The site on the chaperone TorD from Ferrimonas balearica poses a mixed chemical problem. A loop rich in proline and glycine exposes backbone groups that need hydrogen-bond partners, while hydrophobic side chains, acids and arginines lie close by. A binder, here an antibody Fv, has to cover the nonpolar surface without stranding the polar groups.

Target sequence: MDEQEIREEVALAERRATLYWWFASMLCRELDSDQLNTLCSESGRVLLDALAEEPSLAPGCQKLRRALAGVQVLATPQLELAADYATAFLGDHLGSAPPYASVYVEPGGMMFQHPHQQMVQWLQQWQLAVSFDGNEPADHFAIMLDLMGNLVLKGVDSPEAQSAQSALLAEMLPPMRRWVTQCQRQPGFYAALAELLLAFVSLDQTLIEGEFSLAQ

Starting Fv: VH: QVQLVQSGAEVKKPGSSVKVSCKASGYTFTDYDIHWVRQAPGQGLEWMGVISAYSGRTYYNQRFKGRVTITADESTSTAYMELSSLRSEDTAVYYCARDRGYGPHFDYWGQGTLVTVSS VL: DIVMTQTPLSLSVTPGQPASISCRSSQSLLYRDGKTYLHWYLQKPGQSPQLLIYKVSNRFSGVPDRFSGSGSGTDFTLKISRVEAEDVGVYYCMQATHYPFTFGQGTKLEIK

This is the structural model for those sequences.
């Protein structure tokens, strides 16, 4: 592979990892005031414009913009988003949508089961530390997205990391589809974010599979 | 309205197998897990196992492992429980029950299927 | 396997009087997520079981408010504040914190 091809692969991997880490940061807890201000700034608008150039991402981007516009006219925008986060993800009634893979694929939605155990093994294999509380299940979608960003960067030099991307997507997407459907029961900023996230991860999976098919 | 309609009563000989069906209606089949619970005549309830209709993942009560197979067919919204190597102590009413997740609790139950095992 | 022990196994109650059923587990039913998966079912004569109370104290939809559940750890109680004729049947507690899920022996409630 010549130097130009390597630079282009590194640049693409860096862009993909940046998006996975951005989604992870948006999901791991409610946005603080700095994150909200950045998202509402020119740099946030440019990001959403760039994402919306992809037709499959445009609907989620549009919903996210509408939710942001609605929050900006309120007296305490950050507190409104914190309330939305708690309602969407932290309730323990049938209407909430906890962002953990086990909830959507394990019988009974029991946590700390196979999806958690698989994530613990992968985090150990790739020598990554989780900065969450030690009692937090490792199959939180934000942790899965953070791992994916790391695997994307490592995949430039590592066939194992390339294969691991496909394995992680196979574990993440089925529960994520169900999670996003559940999120739509309580529309708002985080429901829009979840929809955009699913569209992004689904697009990335399709491109990875298409790349393998063409290489064969 | 939610319904779980089970197949009819069966009389079986020891050593044979039985397959009980549970047809779901009134809800999105893949949104709920299906459990199987049995009740011997005059006795209490015994949990047999579960399938996630969405993921296909199963867990079985260890005392039945190797004899019980639980399956689901999304296209017909039907779950199945097959019990092999039948014994007389397997004579019971077999129930399917629905569970949404978020802490397994059985909100709707089928009408029950009597399986009688006798020589 | 978690053993679920119900007491009493049989109750005869005058209509309008309270009833109380105890359920004890051989191990704590507190799960690692901080929740307790202890449920109560009623099986009326000739019928399938029906859900009354889930996760210790939550009444299922359509269950009268005379039914209440309480407890923690290994000790749980179902109370009926005023027993009615329609309440006859066998009451079961069930734990779903540990595989395999297990039921209590049942408590038969009758009207005097």
């Amino acid at each position: 592979m010549d130097e130009q091809e390597i630079r282009e692969e590194v640049a693409l991997a860096e862009r993909r990892a940046t998006l996975y880490w951005w989604f992870a940061s948006m999901l791991c807890r409610e946005l603080d005031s700095d994150q909200l201000n950045t998202l509402c700034s020119e740099s946030g608008r440019v990001l959403l414009d760039a994402l919306a150039e992809e037709p499959s991402l445009a609907p989620g981007c549009q919903k996210l913009r509408r939710a942001l516009a609605g929050v900006q006219v309120l007296a305490t925008p950050q507190l409104e988003l914190a309330a939305d986060y708690a309602t969407a993800f932290l309730g323990d009634h049938l209407g909430s949508a906890p962002p953990y893979a086990s909830v959507y694929v394990e019988p009974g939605g029991m946590m700390f089961q196979h999806p958690h155990q698989q994530m613990v093994q992968w985090l150990q294999q790739w020598q990554l530390a989780v900065s969450f509380d030690g009692n937090e299940p490792a199959d939180h979608f934000a942790i899965m997205l953070d791992l994916m960003g790391n695997l994307v960067l490592k995949g430039v030099d590592s066939p194992e990391a390339q294969s691991a991307q496909s394995a992680l997507l196979a574990e993440m997407l089925p529960p994520m589809r169900r999670w996003v459907t559940q999120c739509q029961r309580q529309p708002g900023f985080y429901a829009a974010l979840a929809e955009l996230l699913l569209a992004f991860v689904s697009l990335d999976q399709t491109l990875i599979e298409g790349e393998f098919s063409l290489a064969q | 309205q939610v319904q779980l309609v089970q197949s009819g009563a069966e009389v079986k000989k020891p050593g044979s197998s039985v397959k009980v069906s549970c047809k779901a209606s009134g809800y999105t089949f893949t949104d709920y897990d299906i459990h199987w619970v049995r009740q011997a005549p005059g006795q209490g309830l015994e949990w047999m196992g579960v399938i996630s209709a969405y993921s296909g993942r199963t867990y079985y009560n260890q005392r039945f492992k190797g004899r019980v197979t639980i399956t689901a067919d999304e296209s017909t919204s039907t779950a199945y429980m097959e019990l092999s190597s039948l014994r007389s102590e397997d004579t019971a009413v077999y129930y399917c029950a629905r569970d949404r997740g978020y802490g397994p609790h059985f909100d709707y139950w089928g009408q029950g299927t009597l399986v009688t095992v006798s020589s | 396997d978690i053993v679920m022990t119900q007491t009493p196994l049989s109750l005869s109650v005058t209509p309008g009087q309270p009833a109380s059923i105890s359920c004890r587990s051989s191990q704590s039913l507190l799960y690692r997520d901080g929740k307790t998966y202890l449920h109560w079912y009623l099986q009326k004569p000739g019928q399938s079981p029906q859900l009354l109370i889930y996760k210790v104290s939550n009444r299922f939809s359509g269950v009268p408010d005379r039914f209440s559940g309480s407890g923690s750890g290994t000790d749980f109680t179902l109370k009926i504040s005023r027993v009615e004729a329609e309440d006859v049947g066998v009451y079961y507690c069930m734990q779903a914190t540990h595989y395999p899920f297990t039921f209590g022996q049942g408590t038969k409630l009758e009207i005097k």

All structures and binding outcomes here are computational estimates, and none has been measured. Numbering runs sequentially along each chain, with binder residues marked heavy or light.

In the starting model, heavy CDR2 surrounds target P107, heavy CDR3 pairs with the backbone of target G108, and light CDR1 covers target M110 to Q113. Each mutant is made from the template, the best design so far, and compared with it.

## Mutant 1

Light D33Y replaces a CDR1 aspartate that only grazes target F112. The mutant is predicted to bind far more weakly, and the template stays. No reliable pose emerges, so contacts cannot explain the loss. The position may need its charge or lack room for a ring.

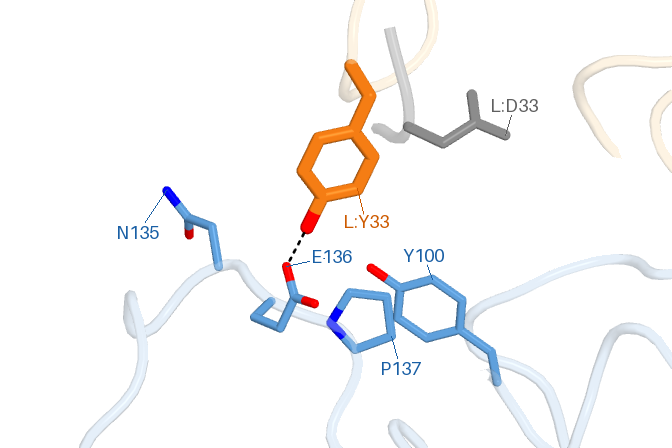
Light D33Y with target Y100, N135, E136 and P137, the old binder overlaid on the new pose (old side chain gray, new orange, target residues blue). Throughout, dashed lines are the polar contacts of just the one model drawn; only those that persist from model to model count as bonds in the text.

## Mutant 2

Heavy R100L and G103S alter CDR3, where the arginine lies against target L94 and hydrogen-bonds to Q182, and the glycine bonds backbone to backbone with target G108. The calculation strongly disfavors the pair, which is dropped. The pose is uncertain, but a side chain at heavy 103 could disturb the close backbone pairing.

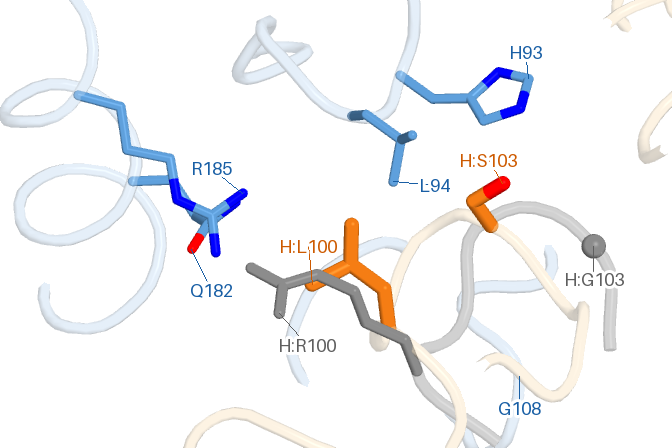
Heavy R100L and G103S with target H93, L94, G108, Q182 and R185.

## Mutant 3

Heavy R100L now comes with heavy Y102W. The old tyrosine contacts target L94, P98 and V103 and shares a backbone hydrogen bond with G108. Predicted binding is about unchanged, so the template stays.

The leucine only brushes target H93, while the tryptophan covers target H93, L94 and V103 and keeps the backbone bond. This casts suspicion on heavy G103S in mutant 2, although tryptophan could be compensating for the lost arginine.

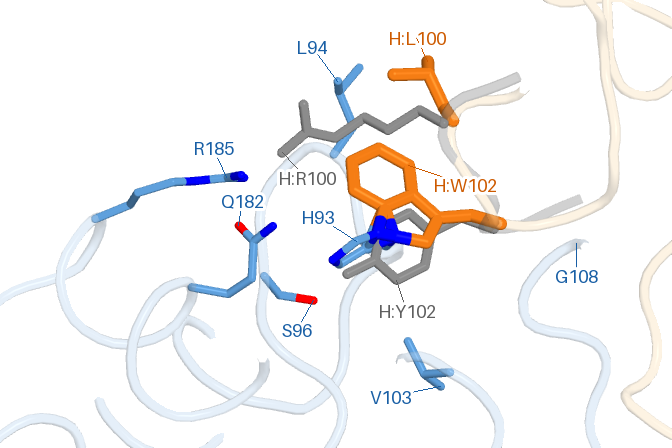
Heavy Y102W and R100L with target H93, L94, V103, G108 and Q182.

## Mutant 4

Heavy G101E replaces a CDR3 glycine in faint contact with target G108 and G109. It underperforms in silico and is not kept.

The glutamate scarcely reaches target G108, and the pose shifts. Contacts form with target Q113 and M110, but heavy Y102 leaves target L94 and P98, and heavy D31 loses its backbone bond to target R178. Glycine may allow a loop shape that supports these neighbors.

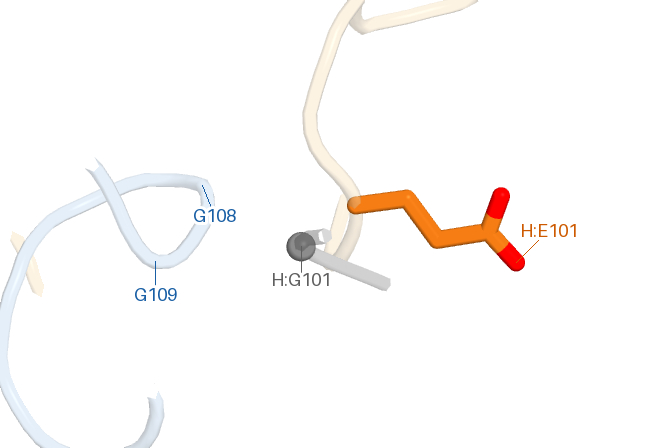
Heavy G101E with target G108 and G109.

## Mutant 5

Heavy V50W enlarges a CDR2 residue resting against target P107. By the model, this mutant is far less likely to bind, and valine stays. The Fv finds no dependable placement, plausibly because an indole overfills the space beside the proline.

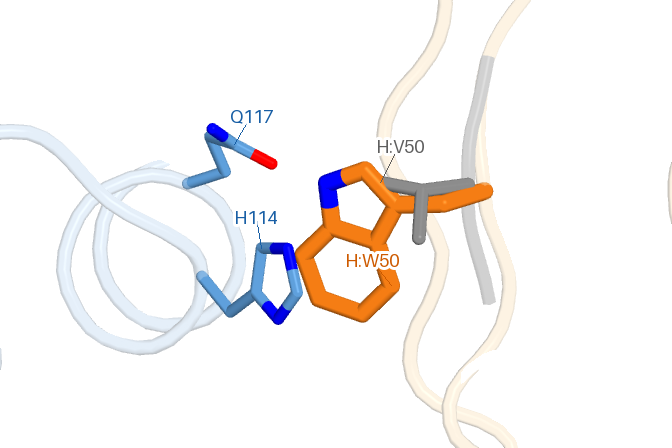
Heavy V50W with target H114 and Q117, the old binder overlaid on the new pose.

## Mutant 6

Heavy V50I and A53P in CDR2 join light Y99W and F101L in CDR3. The valine contacts target P107, the tyrosine grazes it, and the other two have no persistent target contact. The mutant outperforms the template in silico and replaces it.

The new residues keep that contact pattern. Light D33 settles against target F112, while heavy D33 loses its packing with target P107 and heavy S55 releases target V105. Isoleucine may fit more snugly and proline may stiffen the loop, but the contacts single out no cause.

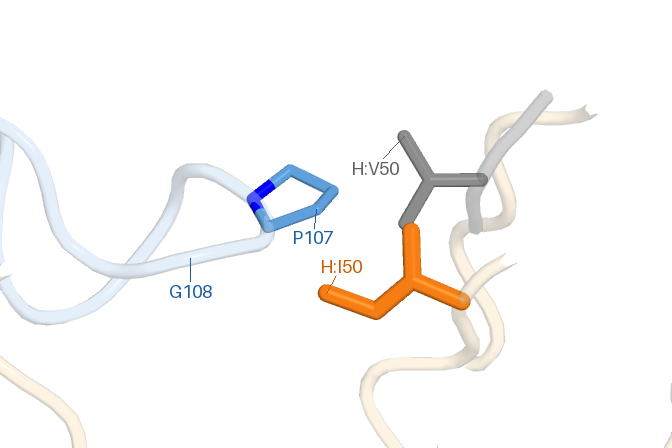
Heavy V50I with target P107 and G108.

## Mutant 7

Heavy Y102R removes a ring lying on target P98 and V103, and light D33L removes the acid beside target F112. Predicted binding is far weaker, and neither is kept. Without a trustworthy pose the cause is open, though this mutant and mutant 1 both remove light D33.

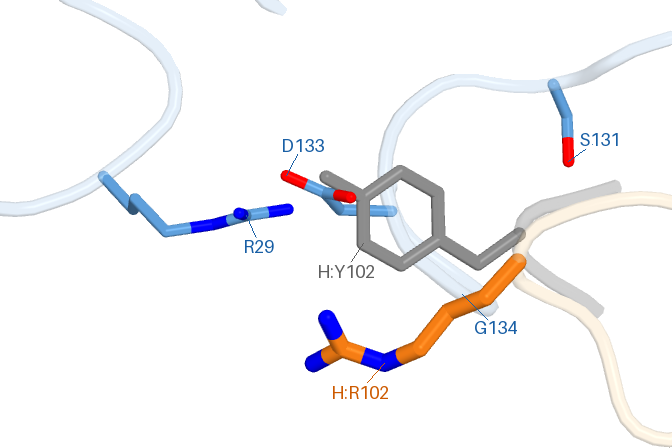
Heavy Y102R with target R29, S131, D133 and G134, the old binder overlaid on the new pose.

## Mutant 8

Light W99Y reverts the tryptophan that skims target P107. The calculation probably disfavors it, so tryptophan remains. Tyrosine gains a hydrogen bond to the target P107 backbone and light R32 reaches target G134, but light K35 loses a salt bridge to target D92. That loss may outweigh the gains.

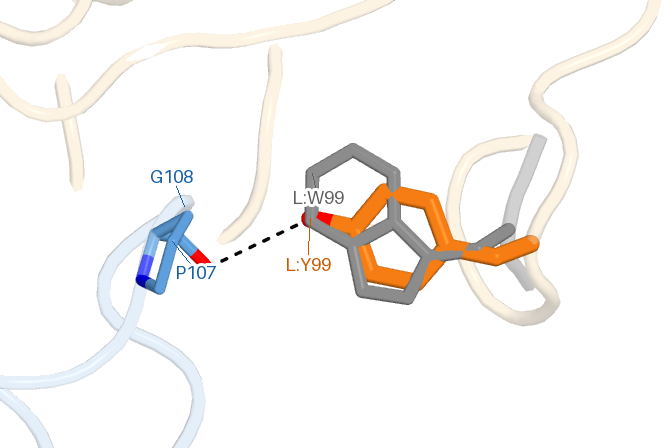
Light W99Y with target P107 and G108.

## Mutant 9

Heavy T30D, R100Y and Y102R come together. The CDR1 threonine grazes target R178, the arginine lies on target L94, and the tyrosine covers target P98 and V103. The mutant is predicted to bind more tightly and becomes the template.

Heavy D30 remains peripheral, and heavy Y100 rests against target H93. Heavy R102 contacts target D92, P98 and V103 and hydrogen-bonds to target Q182 and the S96 backbone, despite the like charge of target R185 nearby. Its long stem plausibly preserves packing while its tip adds polar bonds, although its contribution is not isolated.

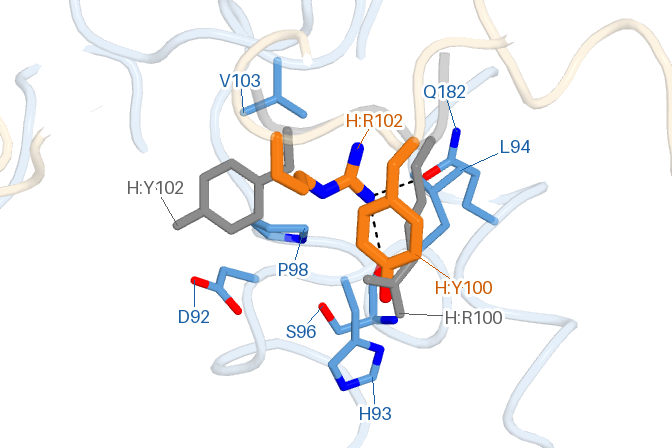
Heavy Y102R and R100Y with target D92, H93, S96, P98, V103 and Q182.

## Mutant 10

Heavy I50D changes the residue against target P107, heavy R102Y removes the arginine bonded to target S96 and Q182, and light R32M replaces a contact with target F112. The mutant underperforms badly in silico and is discarded. No credible pose results. Burying a carboxylate against proline is one likely cost, but any of the three could contribute.

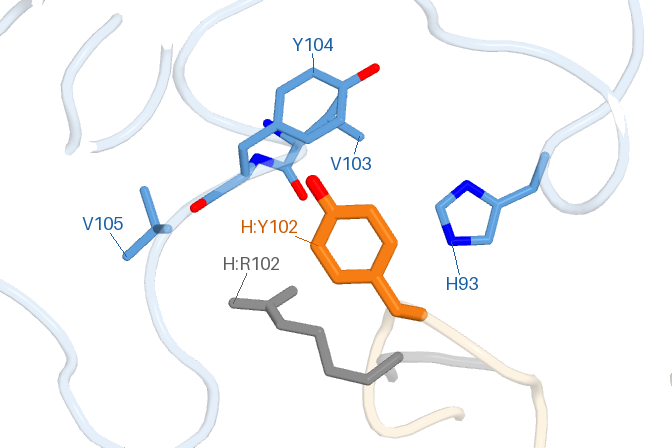
Heavy R102Y with target H93, V103, Y104 and V105, the old binder overlaid on the new pose.

## Mutant 11

Heavy D30T, light W99Y and light L101F restore starting residues. The aspartate brushes target R178, the tryptophan brushes target P107, and the leucine has no stable target contact. The calculation slightly disfavors the set, leaving the template in place.

Heavy T30 bonds through its backbone to target R178, and heavy Y59 engages target E106 and P107. These gains do not explain the decline, which might reflect removing an acid near the target's arginines.

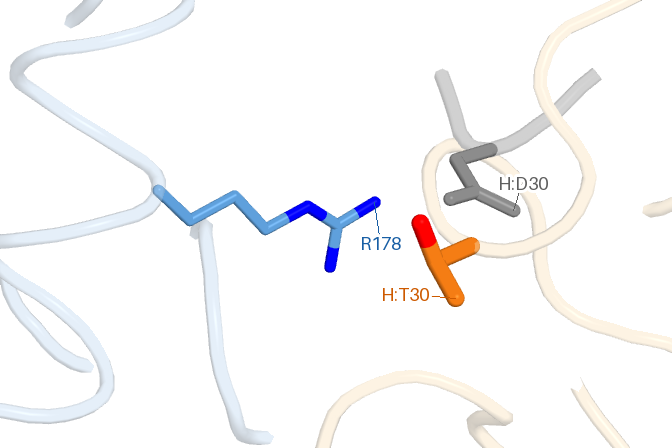
Heavy D30T with target R178.

## Mutant 12

Heavy S52T, at a CDR2 serine that lightly touches target P107, accompanies the same light W99Y and L101F reversions. By the model, binding is probably weaker, and the template holds.

The threonine skims target Y104 to P107 and R178. Light Y99 and heavy Y32, S55 and Y59 gain hydrogen bonds to target P107, R185, V105 and E106, respectively, while light D33 leaves target F112. Again, added hydrogen bonds do not ensure a better prediction.

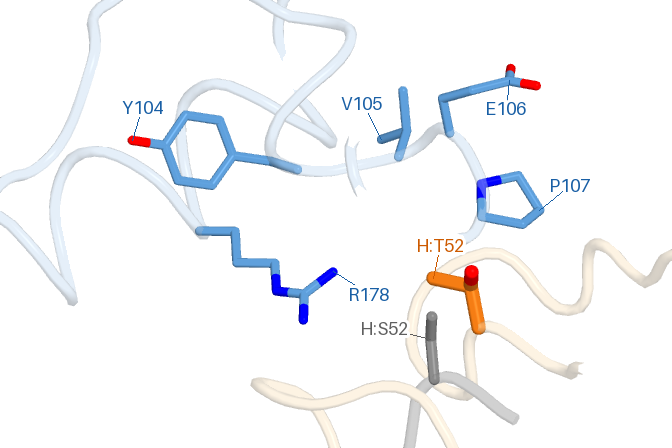
Heavy S52T with target Y104, V105, E106, P107 and R178.

## Mutant 13

Heavy S52M, R57H and G103F combine with light R32L. In order, the old residues graze target P107, form a salt bridge with E106, pair with the G108 backbone and lie against F112. The model finds binding far less likely, and nothing carries forward. The pose is unresolved, but crowding the target loop and losing the salt bridge are both plausible costs.

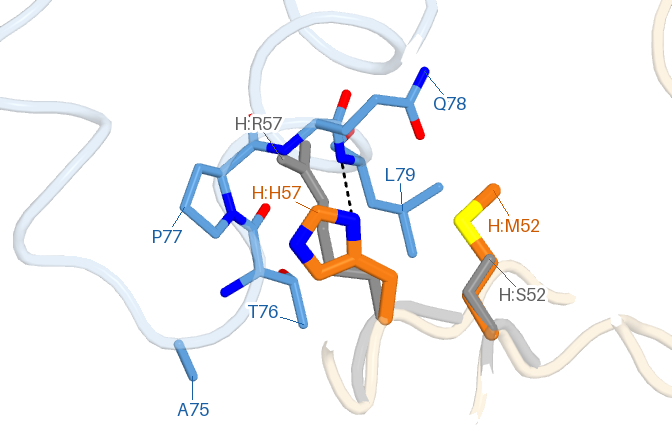
Heavy R57H and S52M with target A75 to L79, the old binder overlaid on the new pose.

## Mutant 14

Heavy S52T and T58K join light W99Y and L101F. The serine and tryptophan graze target P107, while heavy T58 in CDR2 and the leucine make no lasting target contact. The calculation favors this mutant, making it the template.

Heavy T52, heavy K58 and light Y99 all touch target P107 only lightly. Heavy D31 switches its salt bridge from target R185 to R178, heavy Y54 and S55 engage target V105, and light D33 leaves target F112. Only heavy T58K separates this from mutant 12, so lysine makes the difference in this background. It may act indirectly, through loop position or attraction toward target E106.

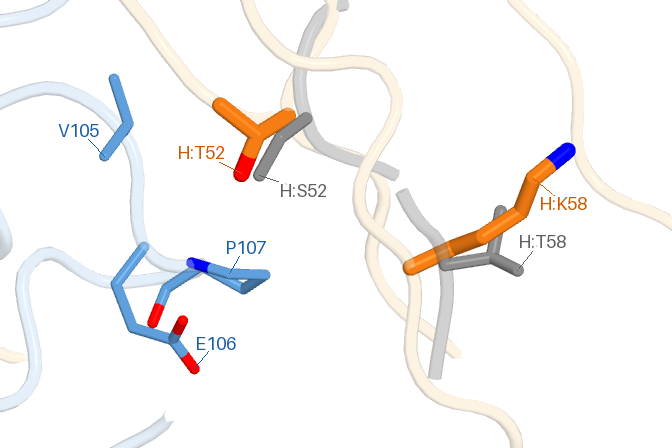
Heavy S52T and T58K with target V105, E106 and P107, the old binder overlaid on the new pose.

## Mutant 15

Heavy T52S trims the threonine skimming target V105 to P107, and light K35R replaces the CDR1 lysine salt-bridged to target D92. The two designs are about level in silico, so the template stays. Serine sits against target P107, arginine keeps the bridge, and light D33 gains contact with target M111. Either cation appears to suit this acid.

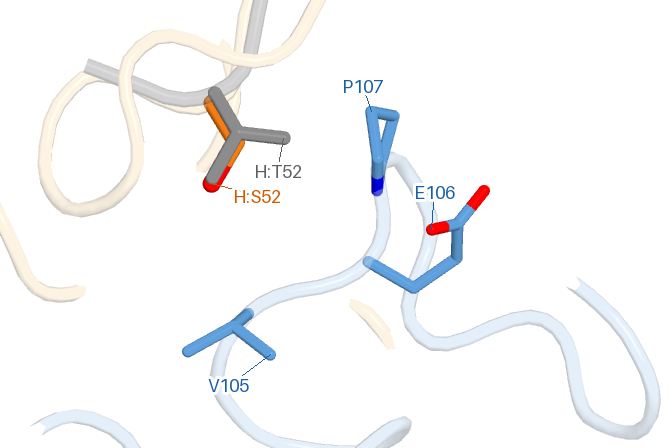
Heavy T52S with target V105, E106 and P107.

## What the target favors

The best design is mutant 14: VH: QVQLVQSGAEVKKPGSSVKVSCKASGYTFDDYDIHWVRQAPGQGLEWMGIITPYSGRKYYNQRFKGRVTITADESTSTAYMELSSLRSEDTAVYYCARDYGRGPHFDYWGQGTLVTVSS VL: DIVMTQTPLSLSVTPGQPASISCRSSQSLLYRDGKTYLHWYLQKPGQSPQLLIYKVSNRFSGVPDRFSGSGSGTDFTLKISRVEAEDVGVYYCMQATHYPFTFGQGTKLEIK

It carries heavy T30D, V50I, S52T, A53P, T58K, R100Y and Y102R with the original light chain. It is predicted to bind far more tightly than the start, with moderate confidence in the modelled interface.

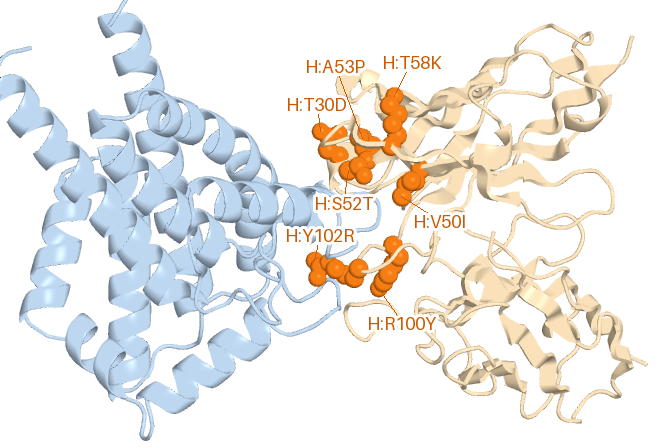
The final complex, with the target pale blue, the binder pale orange and side chains that differ from the start as orange spheres.

The predictions favor a close fit around target P107 and G108, with a medium aliphatic residue at heavy 50 and glycines at heavy 101 and 103. At heavy 102 they accept large side chains that reach target V103, and favor arginine when it comes with heavy Y100 and D30. Tyrosines at heavy 54 and light 31 and 37 cover the nonpolar patches around target V105 and M110, though none is varied here.

The favored design also matches charges: heavy R57 meets target E106, light K35 and K55 meet target D92, and heavy D31 meets target R178. Lysine is favored at heavy 58, and a small hydroxyl side chain appears sufficient at heavy 52.

The calculations argue against tryptophan at heavy 50, glutamate at heavy 101 and tyrosine at light 33. Less directly, from combined mutations, they also discourage an acid at heavy 50, leucine at light 33 and adding a side chain at heavy 103.